Nanobody edits against a Leptolyngbya metal-sensing transcriptional repressor

Target repressor, from an unclassified Leptolyngbya: MKTPPTPHCPDHQRRLRAVVKRLVIELGHLEHSLADGLQDANIRAAATGLDTAIDCLNEHLANCRDRAAHRAA

Starting nanobody (VHH): QVQLQESGGGLVQAGGSLRLSCAASEHIPGLKSMGWFRQAPGKEREFVAAIRWKFGLPYYADSVKGRFTISRDNAKRTQYLQMSSLKPEDTAVYYCAANTGPIVSTSADEYAYWGQGTQVTVSS

Computed backbone of the complex, before any changes:
């Protein structure tokens, strides 16, 4: 269960979570192509880039949750 | 040092089921995915299944799709492989593996951590 949105950025958090979900789906598509034998350096680089972008967005979302938890404590 | 410990292997009749577990002894920094490989005598180690850790997205070799289910419990640092409709061809040593690279992979070379293996034997 996700924590409720903070009062600072509820719409932004919702939008960013939706972006993360879409990026995870696309990363899965690239990974399945690599698993099916399409071993291309550009596809691997693209998948790595998506993984990095997802990590950055998840870090941002985690910081928003930590800030809300700190204020509530 | 991180250690992976498999359990749940054994002897089972064809058509039967087994559930393998693999627990990490401690948190794995940078963990991206975990998986299972298997090796029958005289054959190369082959990919069975993997799961993206944070999202729970599973990946399966064609030979096990529809029969095996991979899952994980982050709080217990444990992944599971539920094997159903087992065939004699599934007989192998099953290895747990963990990958800290950015991409889920079917190549054993990309996995940094390995368990000791658990024997699964499927009799006809």
């Amino acid at each position: 269960m996700k924590t409720p949105p903070t009062p600072h950025c509820p719409d932004h958090q919702r939008r960013l979570r939706a972006v993360v979900k879409r990026l995870v789906i696309e990363l899965g598509h690239l990974e399945h192509s690599l698993a099916d034998g399409l071993q291309d350096a550009n596809i691997r680089a693209a998948a790595t880039g998506l993984d990095t972008a997802i990590d950055c967005l998840n870090e941002h979302l985690a910081n928003c949750r930590d800030r809300a938890a700190h204020r509530a404590a | 040092q991180v250690q992976l410990q498999e359990s749940g292997g054994g002897l089972v009749q064809a058509g039967g089921s087994l559930r393998l577990s693999c627990a990490a002894s401690e948190h794995i920094p940078g963990l991206k995915s975990m998986g299972w490989f298997r090796q029958a005598p005289g054959k190369e180690r082959e990919f069975v299944a993997a799961i993206r850790w944070k999202f729970g997205l599973p990946y399966y070799a064609d030979s096990v799709k529809g029969r095996f289910t991979i899952s994980r419990d982050n709080a217990k640092r444990t992944q599971y492989l539920q094997m159903s409709s087992l065939k004699p061809e599934d007989t192998a040593v099953y290895y747990c593996a963990a990958n800290t690279g950015p991409i889920v992979s079917t190549s054993a070379d990309e996995y940094a951590y390995w368990g000791q293996g658990t024997q699964v034997t499927v009799s006809s």

The site is helical. On the target, Val24, Leu27 and Ile54 offer hydrophobic surface, Glu31, Asp51 and Asp55 carry negative charge, and Arg44 carries positive charge. The binder meets it mainly through CDR2 and CDR3, while its CDR1 Lys32 pairs with the two aspartates. Numbering is sequential along each chain, with no antibody scheme. All structures and binding outcomes here are computer predictions, not measurements. Each trial edits the working design, the best binder so far.

Trial 1 is p.Phe55His, at a CDR2 ring that packs on target Val24 and Ile54. Per the model, it probably lowers affinity. No reliable pose emerges, and the smaller, more polar histidine likely suits this hydrophobic patch less well.

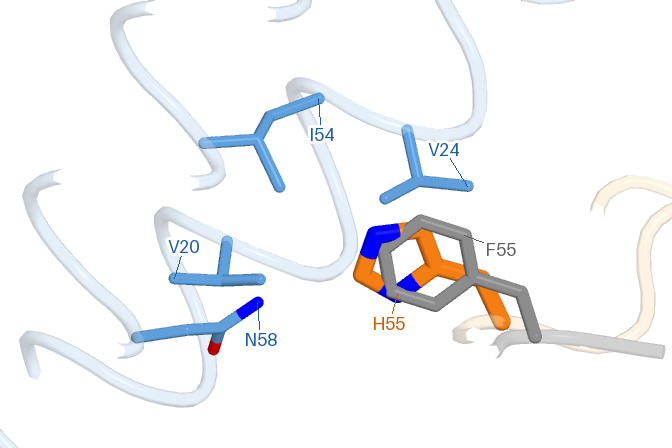
The p.Phe55His edit near target Val24 and Ile54, with the old side chain gray, the new one orange and target residues blue. Here and below, any dashes link polar atoms that lie close in one sampled model; the description keeps to bonds found in a majority of the models.

Trial 2 is p.Arg52Leu/p.Phe55Val/p.Pro102Arg/p.Glu110Tyr. In CDR2, Arg52 touches target Leu27 and forms salt bridges with Glu31 and Asp51, while Phe55 covers the hydrophobic patch. In CDR3, Pro102 rests on target Thr48 and Asp51, and Glu110 pairs with target Arg44. If these edits are introduced, binding is predicted to weaken. The placement becomes uncertain. Lost charge pairing may matter, but no edit can be singled out.

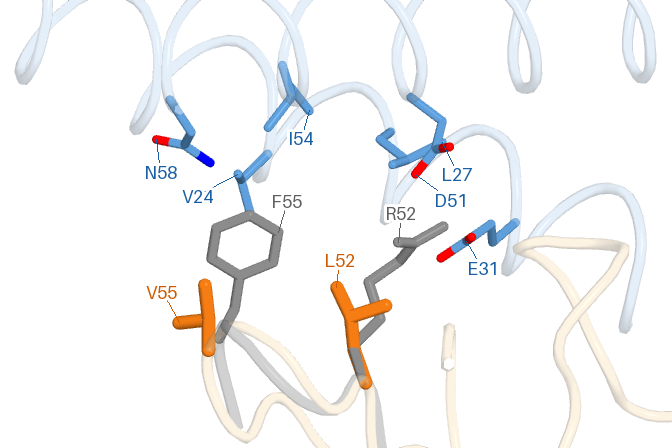
The p.Phe55Val and p.Arg52Leu edits, overlaid on the earlier pose near target Val24, Glu31, Asp51 and Ile54.

Trial 3 makes p.Pro102Arg alone, replacing the proline against target Thr48 and Asp51. For this binder, the predicted association is disfavored relative to the working design. Arginine might seem suited to an acidic neighbor, but without a dependable pose the result goes unexplained.

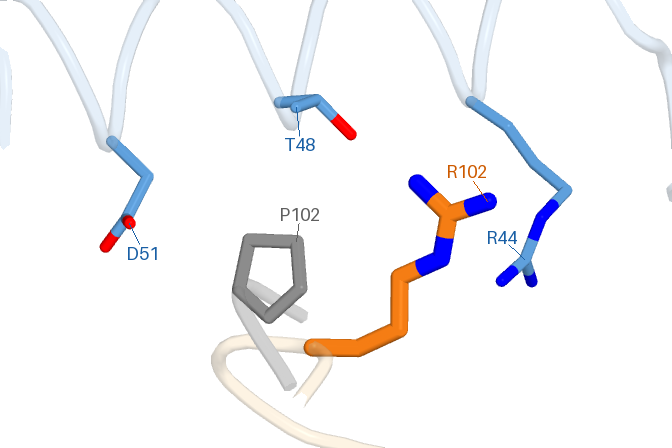
The p.Pro102Arg edit, overlaid on the earlier pose near target Arg44, Thr48 and Asp51.

Trial 4 is p.Tyr59His/p.Ile103Tyr/p.Val104Tyr/p.Thr106Tyr. CDR2 Tyr59 hydrogen-bonds to target Glu31 and packs on it and His32. In CDR3, Ile103 touches target Glu31, Leu34, Arg44 and Ala47, Val104 meets Glu31 through packing and a backbone hydrogen bond, and Thr106 lies on target Ala35. With these edits in place, the modelled binder appears to underperform the working design. Its pose is unresolved, perhaps because three new rings crowd CDR3.

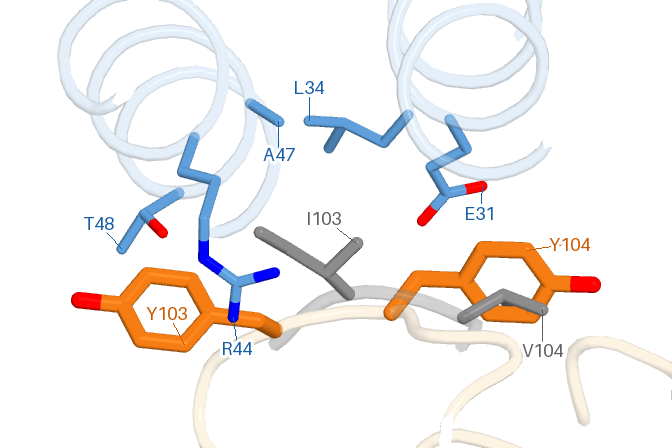
The p.Ile103Tyr and p.Val104Tyr edits, overlaid on the earlier pose near target Glu31, Leu34 and Arg44.

Trial 5, p.Val104Ile, lengthens the residue that packs on target Glu31 and bonds to it through the backbone. Per the model, this probably reduces affinity. No trustworthy pose shows why one extra carbon should matter here.

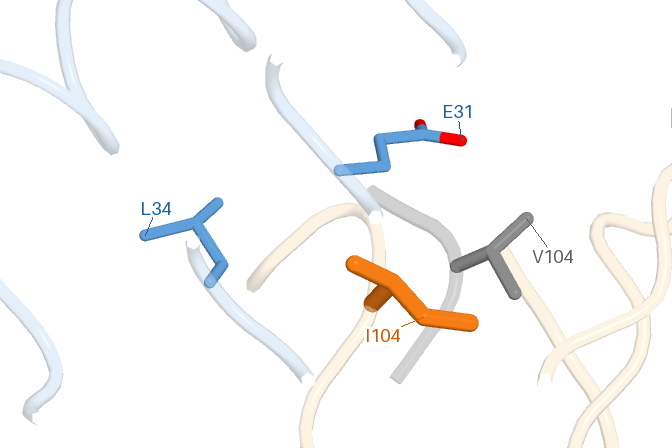
The p.Val104Ile edit beside target Glu31 and Leu34.

Trial 6, p.Arg52Asn, replaces the arginine that touches target Leu27 and bridges Glu31 and Asp51. If it is introduced, binding is expected to weaken. The model cannot settle on a placement. Short, neutral asparagine presumably lacks the reach and charge to serve both carboxylates.

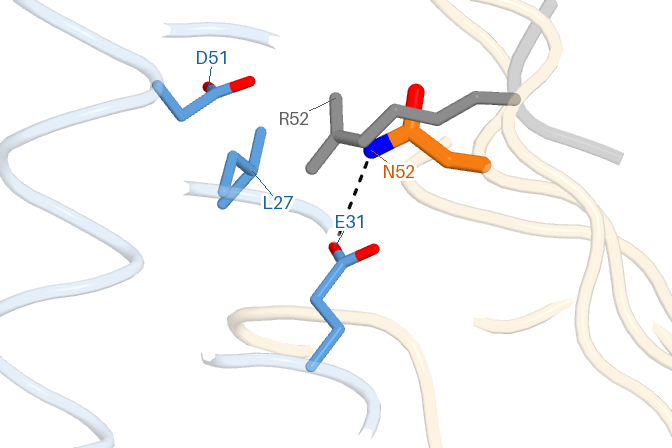
The p.Arg52Asn edit near target Leu27, Glu31 and Asp51.

Trial 7 is p.Leu57Tyr, at a CDR2 leucine that only grazes target Val24. The computed association is less favorable than the working design's. The pose is uncertain, and so faint an original contact does little to explain the loss.

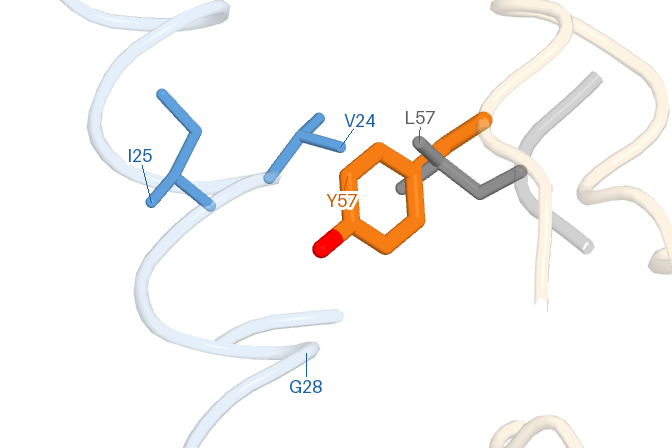
The p.Leu57Tyr edit near target Val24, Ile25 and Gly28.

Trial 8 is p.Pro58Thr, at a CDR2 proline with no lasting target contact. With it in place, the binder is predicted to outbind the working design by a wide margin. Thr58 makes a backbone hydrogen bond to target His32, although Arg52 loses its packing on target Leu27 and Ile103 its packing on target Leu34. Proline restricts the backbone and lacks an amide hydrogen, so removing it plausibly lets this stretch bond to the helix. The edit is carried forward.

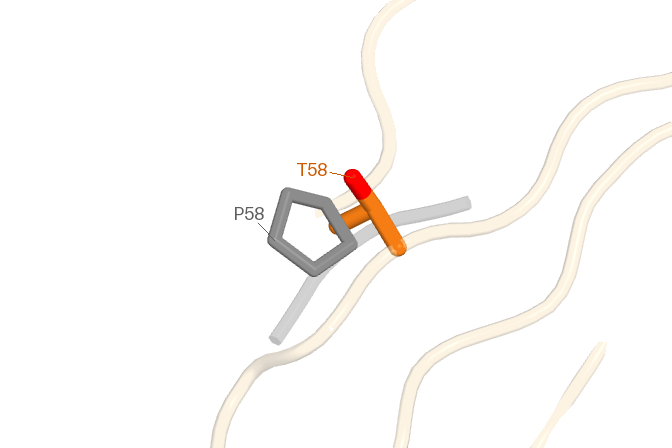
The p.Pro58Thr edit, with no target residue near enough to draw.

Trial 9 is p.Ala112Asp, at a CDR3 position that makes no consistent contact with the target. Per the model, it probably lowers affinity. Asp112 also stays clear of the target, while binder Lys32 loses packing on target Asp51. These contacts offer no clear cause.

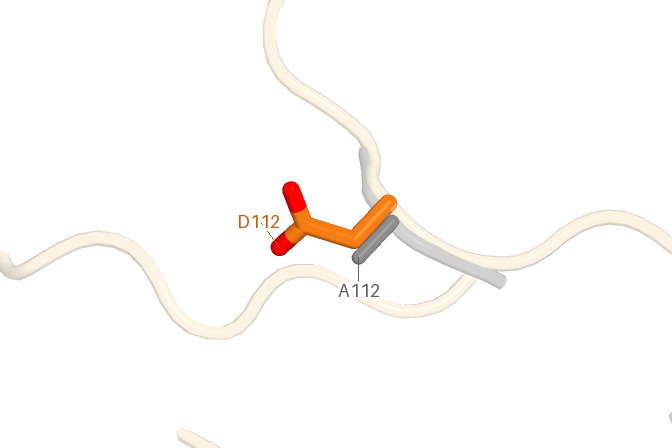
The p.Ala112Asp edit, with no target residue within drawing range.

Trial 10 is p.Tyr59Phe/p.Pro102Arg/p.Ile103Val/p.Val104Ile. Going in, Tyr59 touches target Glu31 and His32, Pro102 target Thr48, Ile103 target Arg44 and Ala47, and Val104 target Glu31. If the set is introduced, binding is predicted to improve, and all four edits join the working design.

Arg102 now forms salt bridges with target Asp51 and Asp55, hydrogen-bonds to Thr52 and packs along Thr48, Asp51 and Thr52. Val103 adds target Thr48, Ile104 keeps valine's contacts, and Phe59 keeps its packing without the hydrogen bond to target Glu31. Elsewhere, Phe55 reaches target Leu27, framework Lys65 pairs with target Asp36, and Lys32 loses packing on target Asp51. The arginine network is an appealing explanation, but the gain belongs to the set. Both p.Pro102Arg and p.Val104Ile fared worse alone, so their effects seem to depend on Thr58, the accompanying edits or both.

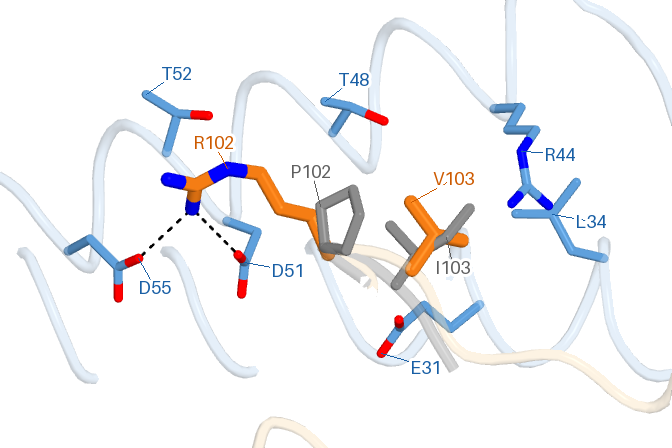
The p.Ile103Val and p.Pro102Arg edits near target Arg44, Thr48, Asp51, Thr52 and Asp55.

Trial 11 is p.Phe55Tyr/p.Leu57Met/p.Val103Met/p.Glu110Val. Phe55 covers target Val24, Leu27 and Ile54, Leu57 packs on target Val24, Val103 sits against target Arg44, Ala47 and Thr48, and Glu110 pairs with that arginine. For this binder, the predicted association is strongly disfavored. No firm pose remains, and altered packing cannot be separated from the missing salt bridge.

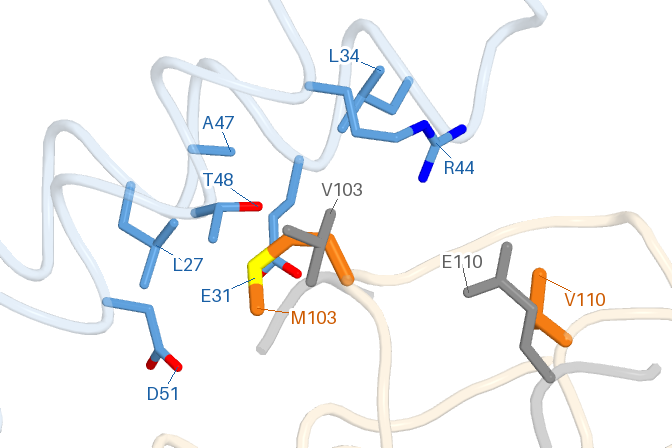
The p.Val103Met and p.Glu110Val edits near target Leu34, Arg44, Ala47 and Thr48.

Trial 12, p.Thr58Gln, changes the residue whose backbone bonds to target His32. With it in place, the modelled binder appears to match the working design. Gln58 keeps the bond, suggesting that the backbone matters more here than the side chain. Threonine stays.

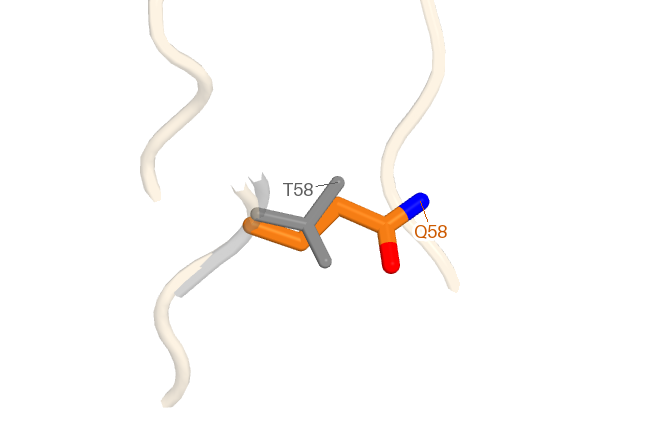
The p.Thr58Gln edit, with no target residue close enough to show.

Trial 13, p.Arg52Pro, removes the arginine bridging target Glu31 and Asp51. Per the model, affinity probably falls sharply. The binder has no reliable placement. Like asparagine, proline cannot supply the salt bridges, and it may also distort CDR2.

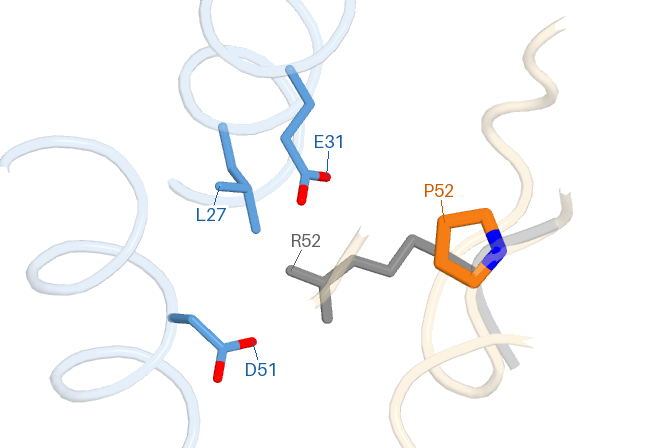
The p.Arg52Pro edit, overlaid on the earlier pose near target Leu27, Glu31 and Asp51.

Trial 14, p.Phe59Tyr, returns a hydroxyl to the ring lying on target Glu31 and His32. If it is introduced, binding is expected to stay about the same. Tyr59 regains the hydrogen bond to target Glu31 and adds packing on Ala35, yet the shared ring seems to do most of the work. Phenylalanine stays.

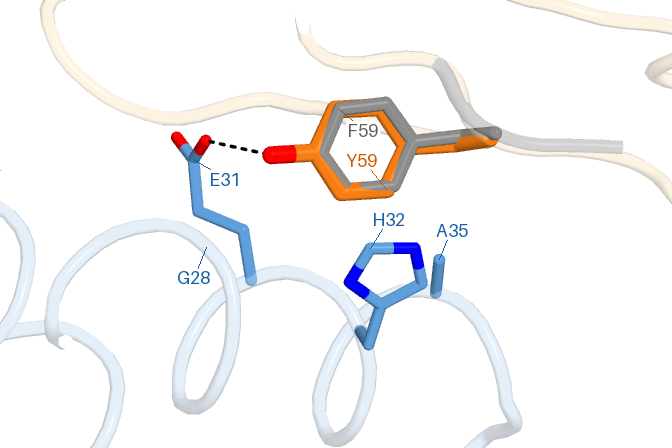
The p.Phe59Tyr edit beside target Glu31, His32 and Ala35.

Trial 15 is p.Arg52Lys/p.Thr58Trp/p.Val103Pro/p.Ile104Lys. Arg52 bridges target Glu31 and Asp51, Val103 packs on target Arg44, Ala47 and Thr48, and the backbones of Thr58 and Ile104 bond to target His32 and Glu31, respectively. The computed association is far less favorable than the working design's. With the pose in doubt and both loops altered, this cannot tell us whether lysine could stand in for Arg52.

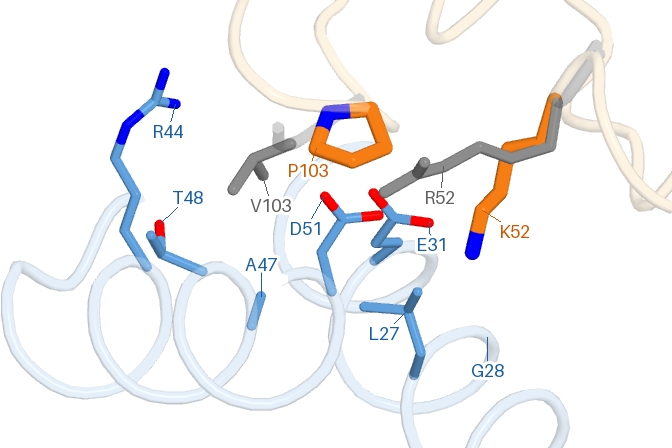
The p.Arg52Lys and p.Val103Pro edits, overlaid on the earlier pose near target Glu31, Arg44 and Asp51.

Trial 16, p.Arg102Met, replaces the arginine that engages target Thr48, Asp51, Thr52 and Asp55. With it in place, the binder is predicted to fall far short of the working design. No convincing pose forms. Methionine is long but uncharged, so arginine's charged, hydrogen-bonding tip is probably important in this version of the loop.

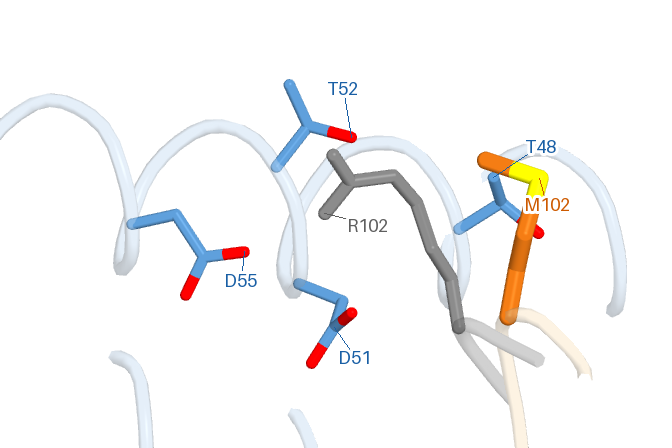
The p.Arg102Met edit near target Thr48, Asp51, Thr52 and Asp55.

Trial 17 is p.Phe55Leu/p.Leu57Met/p.Phe59Val/p.Arg102Ala. Phe55 and Leu57 cover the patch around target Val24, Phe59 lies on target Glu31 and His32, and Arg102 pairs with target Asp51 and Asp55. Per the model, the set probably lowers affinity greatly. The placement is again unclear. Losing Arg102 could suffice, given trial 16, though two aromatic rings also disappear.

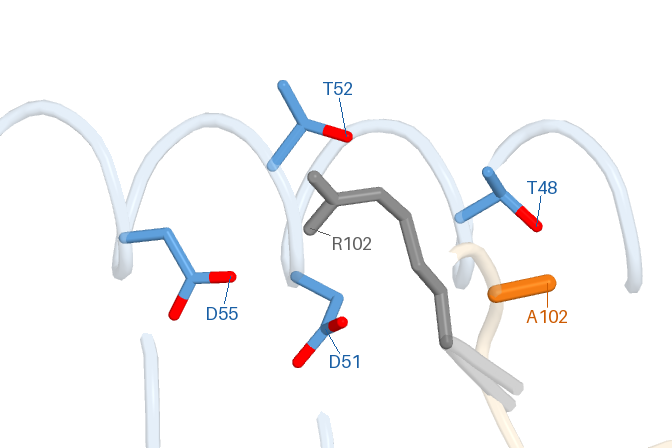
The p.Arg102Ala edit near target Thr48, Asp51, Thr52 and Asp55.

Trial 18, p.Val103Tyr, enlarges the side chain tucked against target Arg44, Ala47 and Thr48. If it is introduced, binding is predicted to weaken greatly. No stable placement is found, and a spot that accepts isoleucine or valine is likely too tight for tyrosine.

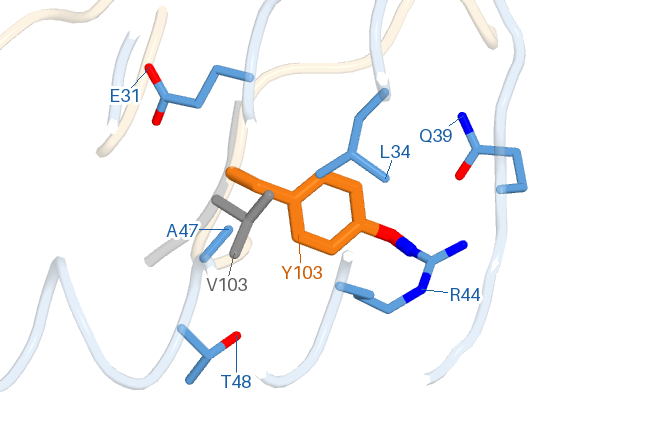
The p.Val103Tyr edit near target Leu34, Arg44, Ala47 and Thr48.

The best design is that of trial 10, carrying p.Pro58Thr/p.Tyr59Phe/p.Pro102Arg/p.Ile103Val/p.Val104Ile. Its predicted binding is far better than the starting nanobody's, with moderate confidence in the interface.

Final nanobody: QVQLQESGGGLVQAGGSLRLSCAASEHIPGLKSMGWFRQAPGKEREFVAAIRWKFGLTFYADSVKGRFTISRDNAKRTQYLQMSSLKPEDTAVYYCAANTGRVISTSADEYAYWGQGTQVTVSS

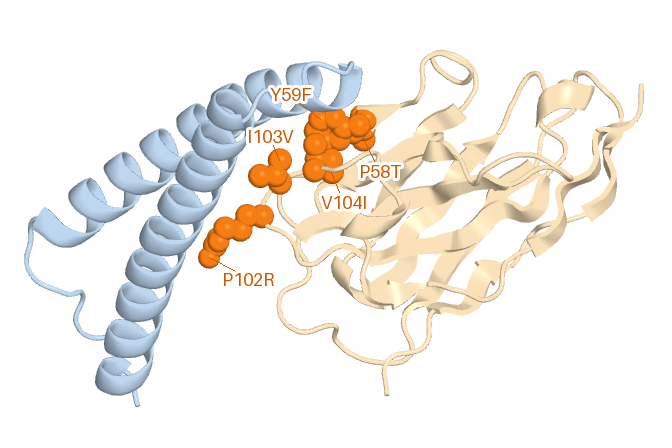
The final complex, with the target pale blue, the binder pale orange and side chains that differ from the start as orange spheres.

Against this target, the predictions favor long, positive side chains facing the acidic residues: binder Arg52 for target Glu31 and Asp51, and Arg102 for Asp51 and Asp55, the latter only alongside the other retained edits. They favor a hydrophobic ring at binder position 55 over target Val24, Leu27 and Ile54, phenylalanine or tyrosine at 59, and a compact aliphatic residue at 103. Threonine and glutamine both serve at 58, where the backbone bonds to target His32, and the backbone at 104 bonds to target Glu31. Binder Lys32, Lys65 and Glu110 add salt bridges, and binder Asp62 sits near the like-charged target Asp36, but none of these four was edited alone.

The predictions argue against proline at binder position 58, histidine at 55, tyrosine at 57 or 103, aspartate at 112, and neutral replacements for either arginine. They also favor retrying a chemically sensible edit once the surrounding residues have changed.